The starting design is a 65-residue helical minibinder, set against futalosine hydrolase from Bacteroidota. Its first and third helices lie across a patch of the target made mostly of loops, along with both ends of the chain.

Target sequence: MSILIVSSTIKEILQLIDKYDFKQITNHIYQCNEITILISGIGIHNISLHTTKQISKKKYDLVINAGIAGSFSQEFQLGEIANVTSDCFADLGIEDGDEFKSLFDCELVSKNEFPFTNGYILNKSILPFPIQANSASAITVNTVSGNGATIKFRKKKYNPDIESMEGAGFAFVCEHFNQPYIQIRSVSNMIDVRSNQEWNFDLAVEKLNSFLSKLLF

Starting binder: DDDDDEEEIEKLQREGLKVVRKYRDTKDKNILEEFLEEVKKYKKESKNKKYMKEFVENLEKILKQ

The two are predicted to dock like this:
């Protein structure tokens, strides 16, 4: 059973590394038995590049994107685990006056061109067992939501549960490789204007690492 | 009790990852069918009936691939 865990930052996964004495193989790769942890760096570009490089070198039974996320939804509170089954590139498009148009709205890309289904990347992986966490829809952005207009627009256009900076990039790569994958996100903040946001990074990281420990060990 | 049920489910989850890998590597349906029968047997004992139903369904989907 070979597993790859991809996290953007070491802070998100350090508790698992320390608990099970993962050995550092490179600056960005840790190993324990058949489980590999890759620290990709933040953002779509980093996770896409480094996940591609890693899964080109070795076949994995499962690849896990493990990280934190902001929540738009009262259904996903601070520290709760989301099993992300739907994601999209929410801010990839053009501005036309006061209106944002996605690549699909502009017809620059068909909304059903592989790996998209109606503009979303749907996780089609069939795992041997159901993930013990509620399914969530996500959006992926280069600039996290932090003002009222952006928040309102993203909620109206996508009706998402959560927001991350990597998820759709990770899903895009895995779909192209026909690689079984999951995206597991722990809620670190309730999305609001910056002055009103509720934050708990320590709780989110603790819950994420506890979930992975139970799943894999 | 509930703790014993959770422990057995977690054990089956980990076993399932190993079995499905071996099935996909060898194309030997018997390996997956034997595990499917183990999971069906435990479904009768588990208090988590909905979860175990989905577990069985997931394995059946893999077997059809």

Helix 1 reaches from the target's Q132 and C-terminal residues across to its M1 and D61, while helix 3 follows the target loop from I126 to Q132. Every structure and outcome here is computed, and none has been measured at the bench. Each round alters the parent sequence, the best design so far, and a change is kept only if it improves the prediction.

Problem: Binder F55, in helix 3, rests against the target's P128, F129 and P130. What does adding a hydroxyl with F55->Y do?

Solution: Predicted binding is weaker, and no reliable pose emerges. This greasy stretch of loop probably suits a plain phenyl ring, offering a hydroxyl no partner.

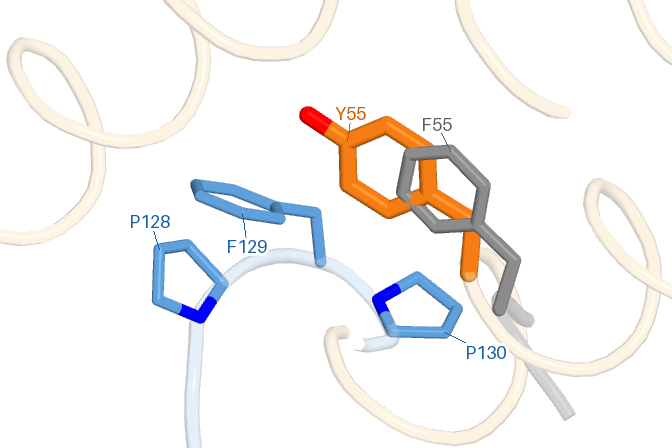
F55->Y beside target P128, F129 and P130, with the old side chain gray, the new one orange and target residues blue. Each close-up shows one of several predicted models, with close polar atoms joined by dashes; the text counts only contacts that most of the models share.

Problem: Binder D25, in helix 1, makes no lasting contact with the target. What comes of D25->G?

Solution: Predicted binding is about the same. Glycine makes no steady contact either, so the position seems to matter little.

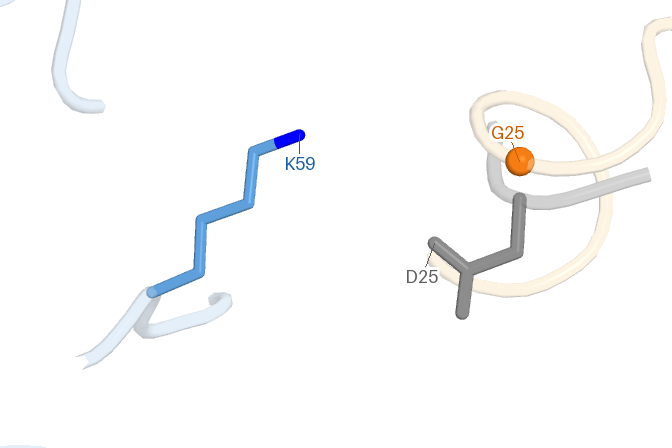
D25->G with target K59.

Problem: In helix 1, binder L17 nestles among the target's M1, P128 and F129. How does L17->Y fare?

Solution: Predicted binding is much weaker, with no dependable placement of the binder. Tyrosine may be too bulky, and its tip too polar, for this nonpolar space.

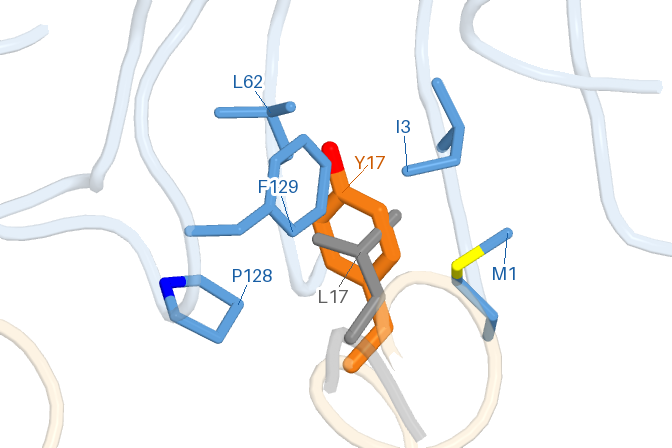
L17->Y among target M1, I3, L62, P128 and F129.

Problem: Next door, binder G16 only grazes target P128. What happens with G16->K?

Solution: The complex loses its well-defined pose, and predicted binding is much weaker. A long, charged side chain probably cannot fit where the helix passes so close to the loop.

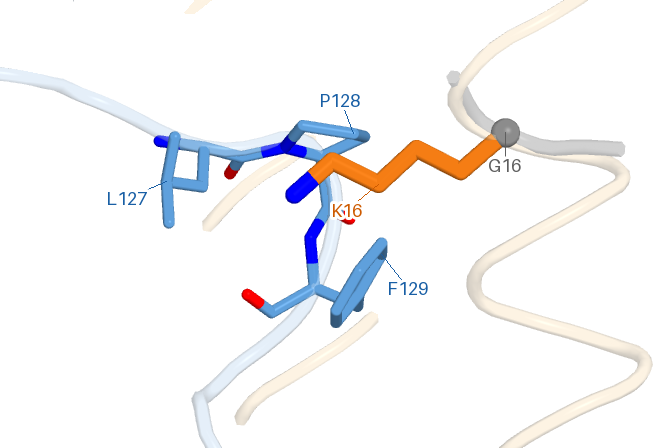
G16->K, laid onto the earlier design's pose, near target L127, P128 and F129.

Problem: Binder R14, in helix 1, leans on L216 and F217 at the target's C-terminus. What is the effect of R14->I?

Solution: Predicted binding weakens, and the binder's position becomes uncertain. Although these neighbors are hydrophobic, the site may prefer a flat, polar group to a branched hydrocarbon.

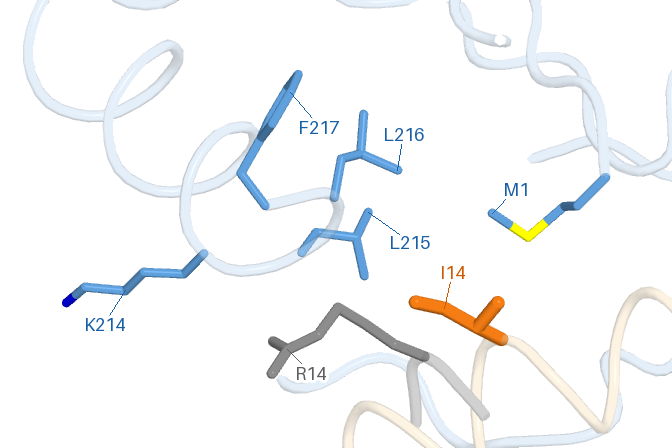
R14->I near target M1, K214, L215, L216 and F217.

Problem: From helix 3, binder N58 hydrogen-bonds to the backbone of target L127. Where does N58->I lead?

Solution: It leads to weaker predicted binding and no trustworthy pose. Isoleucine's side chain cannot hydrogen-bond, so it likely leaves the loop's backbone without a partner.

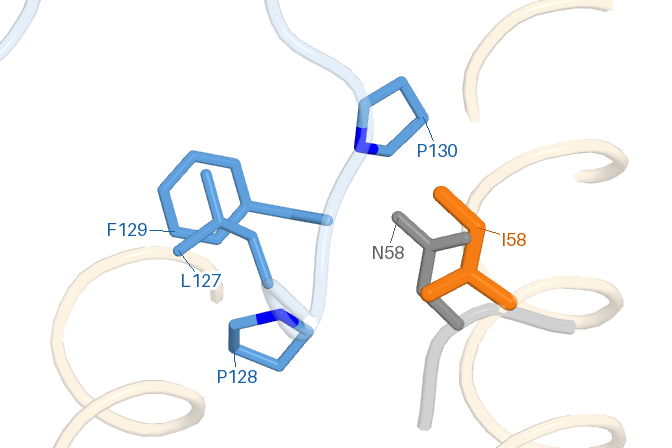
N58->I beside target L127, P128, F129 and P130.

Problem: Binder R21, in helix 1, touches target M1 and forms a salt bridge with target D61. What does R21->H bring?

Solution: Predicted binding is stronger, and H21 joins the parent sequence. Histidine still touches both residues, with a hydrogen bond to D61 replacing the salt bridge, and binder N58 gains contact with target F129. A compact ring may serve both partners with less flexibility to give up than arginine.

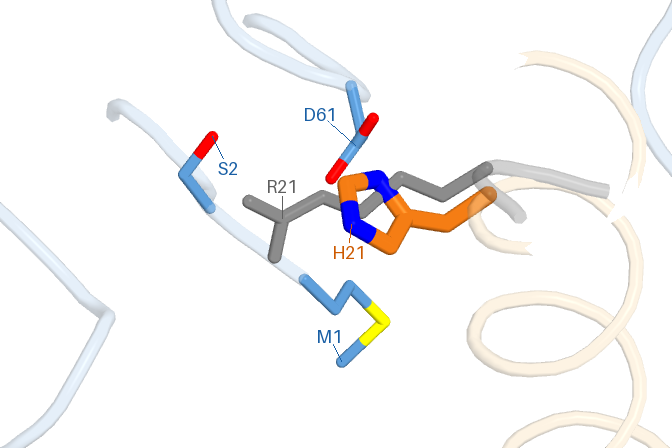
R21->H with target M1, S2 and D61.

Problem: Binder Y51, in helix 3, lies against target P130 and Q132 and hydrogen-bonds to the P130 backbone. What if Y51->F removes its hydroxyl?

Solution: Predicted binding is much weaker. The ring now touches F129 and P130, but the hydrogen bond is gone. Binder Q13 and R14 also lose their bonds to target Q132 and K214, and binder F55 leaves P130. The hydroxyl appears to hold the wider interface in register.

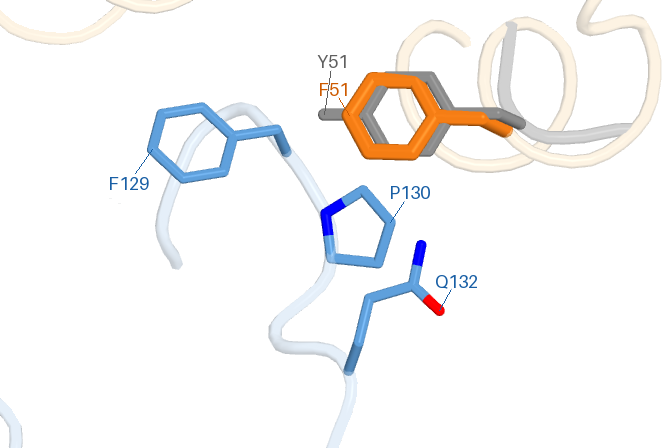
Y51->F, with the old binder laid onto the new pose, near target F129, P130 and Q132.

Problem: Binder K41 sits in helix 2, with no regular target contact. Does K41->R make a difference?

Solution: Predicted binding is essentially unchanged. Arginine keeps the charge and also stays off the target. Binder H21 picks up a hydrogen bond to the target's M1 backbone, without evident benefit.

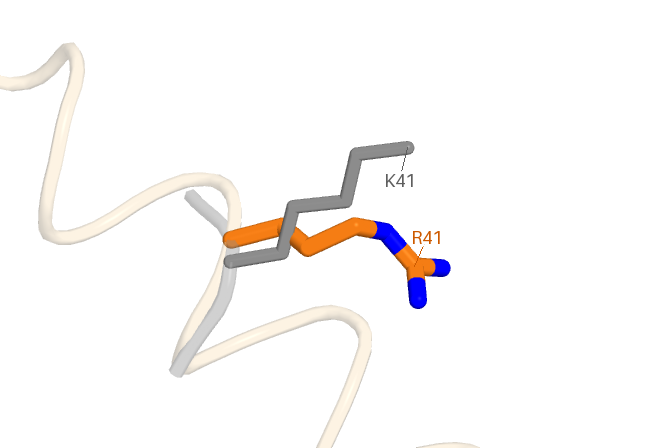
K41->R, with no target residue close enough to draw.

Problem: In the current parent sequence, binder R14 touches target L216 and F217 and also hydrogen-bonds to the K214 backbone. How about R14->H?

Solution: Predicted binding holds level, so arginine stays. Histidine bonds to the backbones of K214 and L215 and touches F217, while binder N58 loses target F129. Arginine and histidine can both donate hydrogen bonds, which may be what isoleucine lacks.

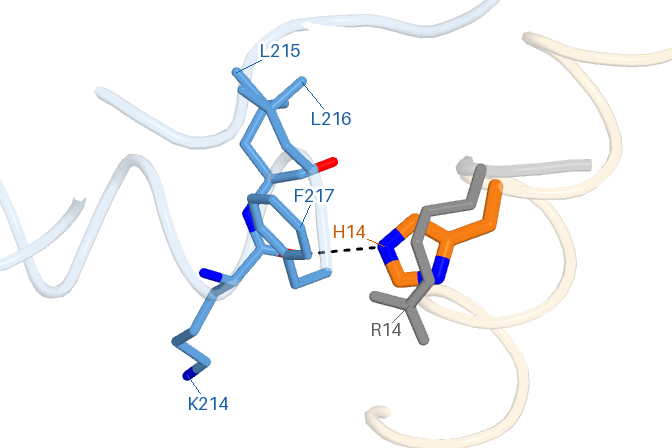
R14->H beside target K214, L215, L216 and F217.

Problem: Binder L17 still contacts target M1, P128 and F129. What follows from L17->K?

Solution: Predicted binding is weaker. Lysine keeps M1 and F129 and bonds to the target's L215 backbone, and binder E10 gains a salt bridge with target K214. However, binder R14 loses K214 and F217, and both position 17 and binder F55 lose P128. The new polar links apparently cannot repay the disturbed packing.

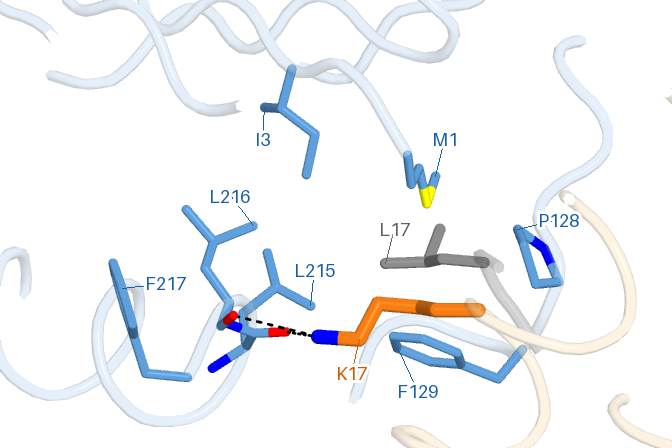
L17->K among target M1, I3, P128, F129, L215, L216 and F217.

Problem: Binder H21 touches target M1 and D61, hydrogen-bonding to the latter. What does H21->N do?

Solution: Predicted binding is much weaker. Asparagine keeps the D61 bond but no longer touches M1. Binder R24 gains a bond to the target's I126 backbone, and binder N58 loses target F129. Arginine and histidine both reach the methionine, suggesting that bonding to D61 is not enough.

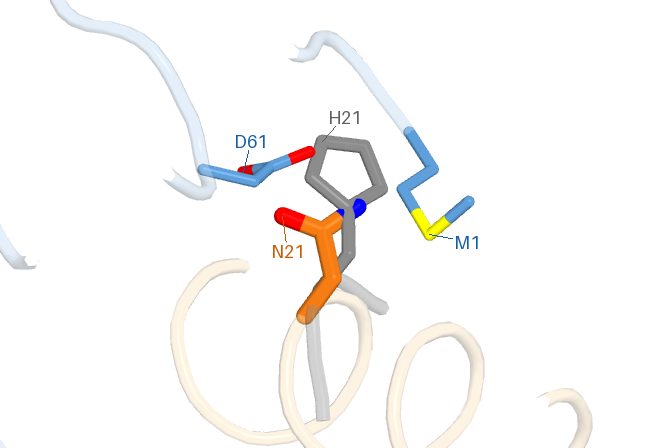
H21->N with target M1 and D61.

Problem: Binder G16 just brushes target P128. How does a hydrophobic replacement, G16->I, perform?

Solution: Predicted binding falls to a much weaker level, with no clear pose. Since lysine does the same, bulk is a likelier cause than charge.

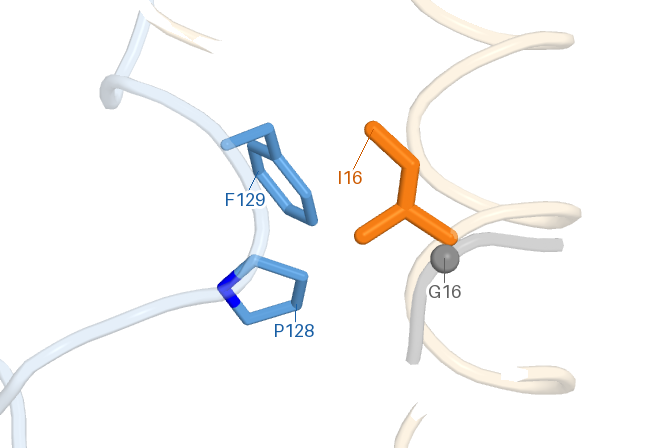
G16->I, laid onto the earlier design's pose, near target P128 and F129.

Problem: At that same light contact between binder G16 and target P128, what does G16->A give?

Solution: Predicted binding is much stronger, and A16 is carried forward. Alanine lightly touches target P128 and F129, binder H21 gains a bond to the M1 backbone, and binder L17 loses P128. These small shifts hardly explain so large a gain. Alanine favors helices more than glycine does, so it may steady helix 1 while remaining small enough to fit.

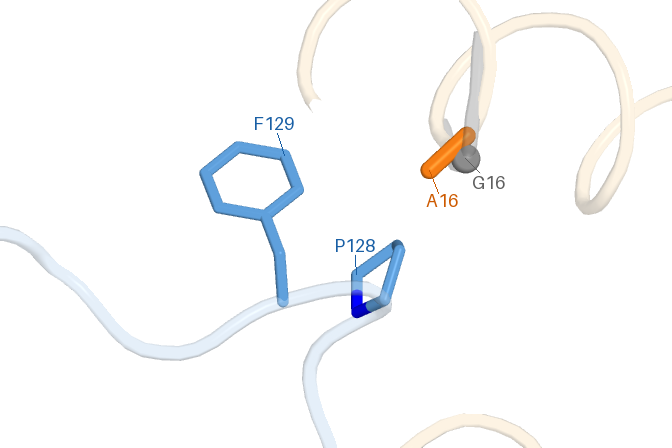
G16->A beside target P128 and F129.

Problem: Binder L59, in helix 3, presses against target P128. What is the result of L59->Q?

Solution: No convincing pose remains, and predicted binding is much weaker. A polar amide is probably a poor cover for proline's hydrocarbon ring.

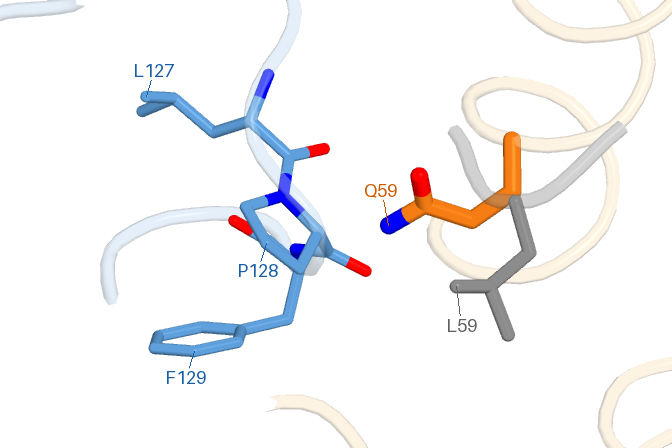
L59->Q, laid onto the earlier design's pose, near target L127, P128 and F129.

Problem: Early in helix 1, binder E6 has no persistent target contact. What happens with E6->Q?

Solution: Predicted binding is stronger, and Q6 enters the parent sequence. It forms a hydrogen bond with target Q132. Unlike glutamate, glutamine can donate as well as accept such bonds, which may help it pair with another amide.

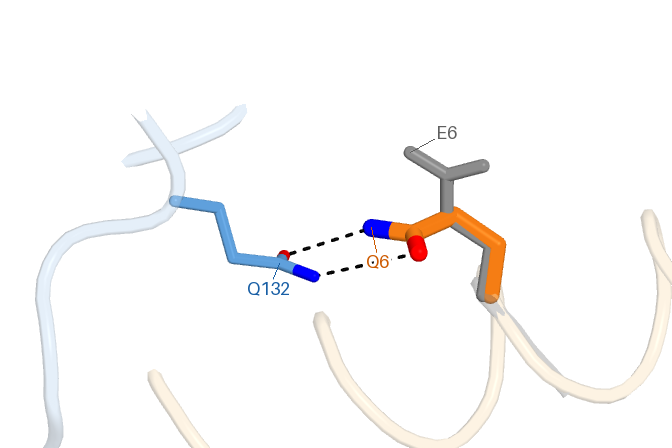
E6->Q with target Q132.

Problem: Binder F55 now contacts target F129 and P130. How does the nonaromatic F55->L compare?

Solution: Predicted binding is much weaker, so phenylalanine stays. Leucine touches the same residues and binder A16 settles against target P128, but binder Q13 loses its bond to Q132 and binder N58 loses F129. Together with the tyrosine result, this suggests that both the ring's shape and its nonpolar edge matter.

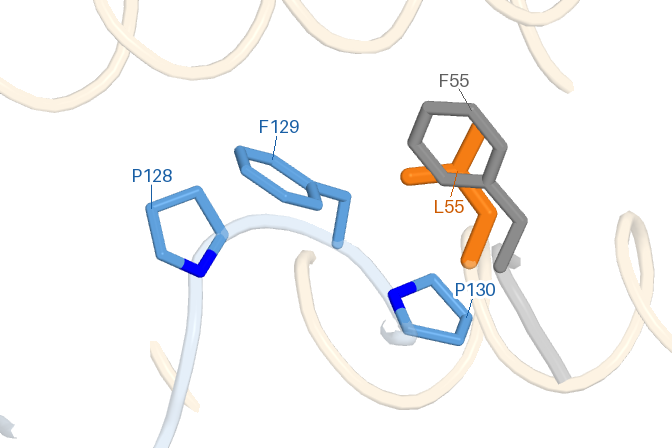
F55->L beside target P128, F129 and P130.

The best design carries E6->Q + G16->A + R21->H. Its predicted binding is much stronger than the starting design's, and its interface is modelled with confidence.

Final binder: DDDDDQEEIEKLQREALKVVHKYRDTKDKNILEEFLEEVKKYKKESKNKKYMKEFVENLEKILKQ

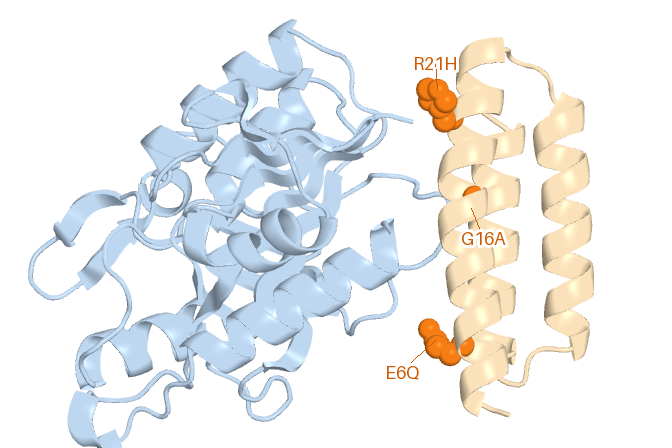
The final complex, with the target pale blue, the binder pale orange and side chains that differ from the start as orange spheres.

The predictions favor a close, nonpolar fit around the target's P128, F129 and P130. On the binder, that means leucine at 17 and 59, phenylalanine at 55 and alanine at 16. Binder V20 and I62 also cover P128, though neither is tested here.

Around that core, the predictions favor well-placed hydrogen bonds, several to the target's backbone. Binder Y51 bonds to P130, N58 to L127, and arginine or histidine at 14 to K214. Binder Q6 and Q13 pair with target Q132, while histidine at 21 engages both M1 and D61.

They argue against bulk at 16, polar or larger replacements in the core, leucine at 55, a side chain at 21 that misses M1, and purely hydrophobic residues at 14, 51 or 58. The changes tried at 25 and 41, outside the interface, make little predicted difference.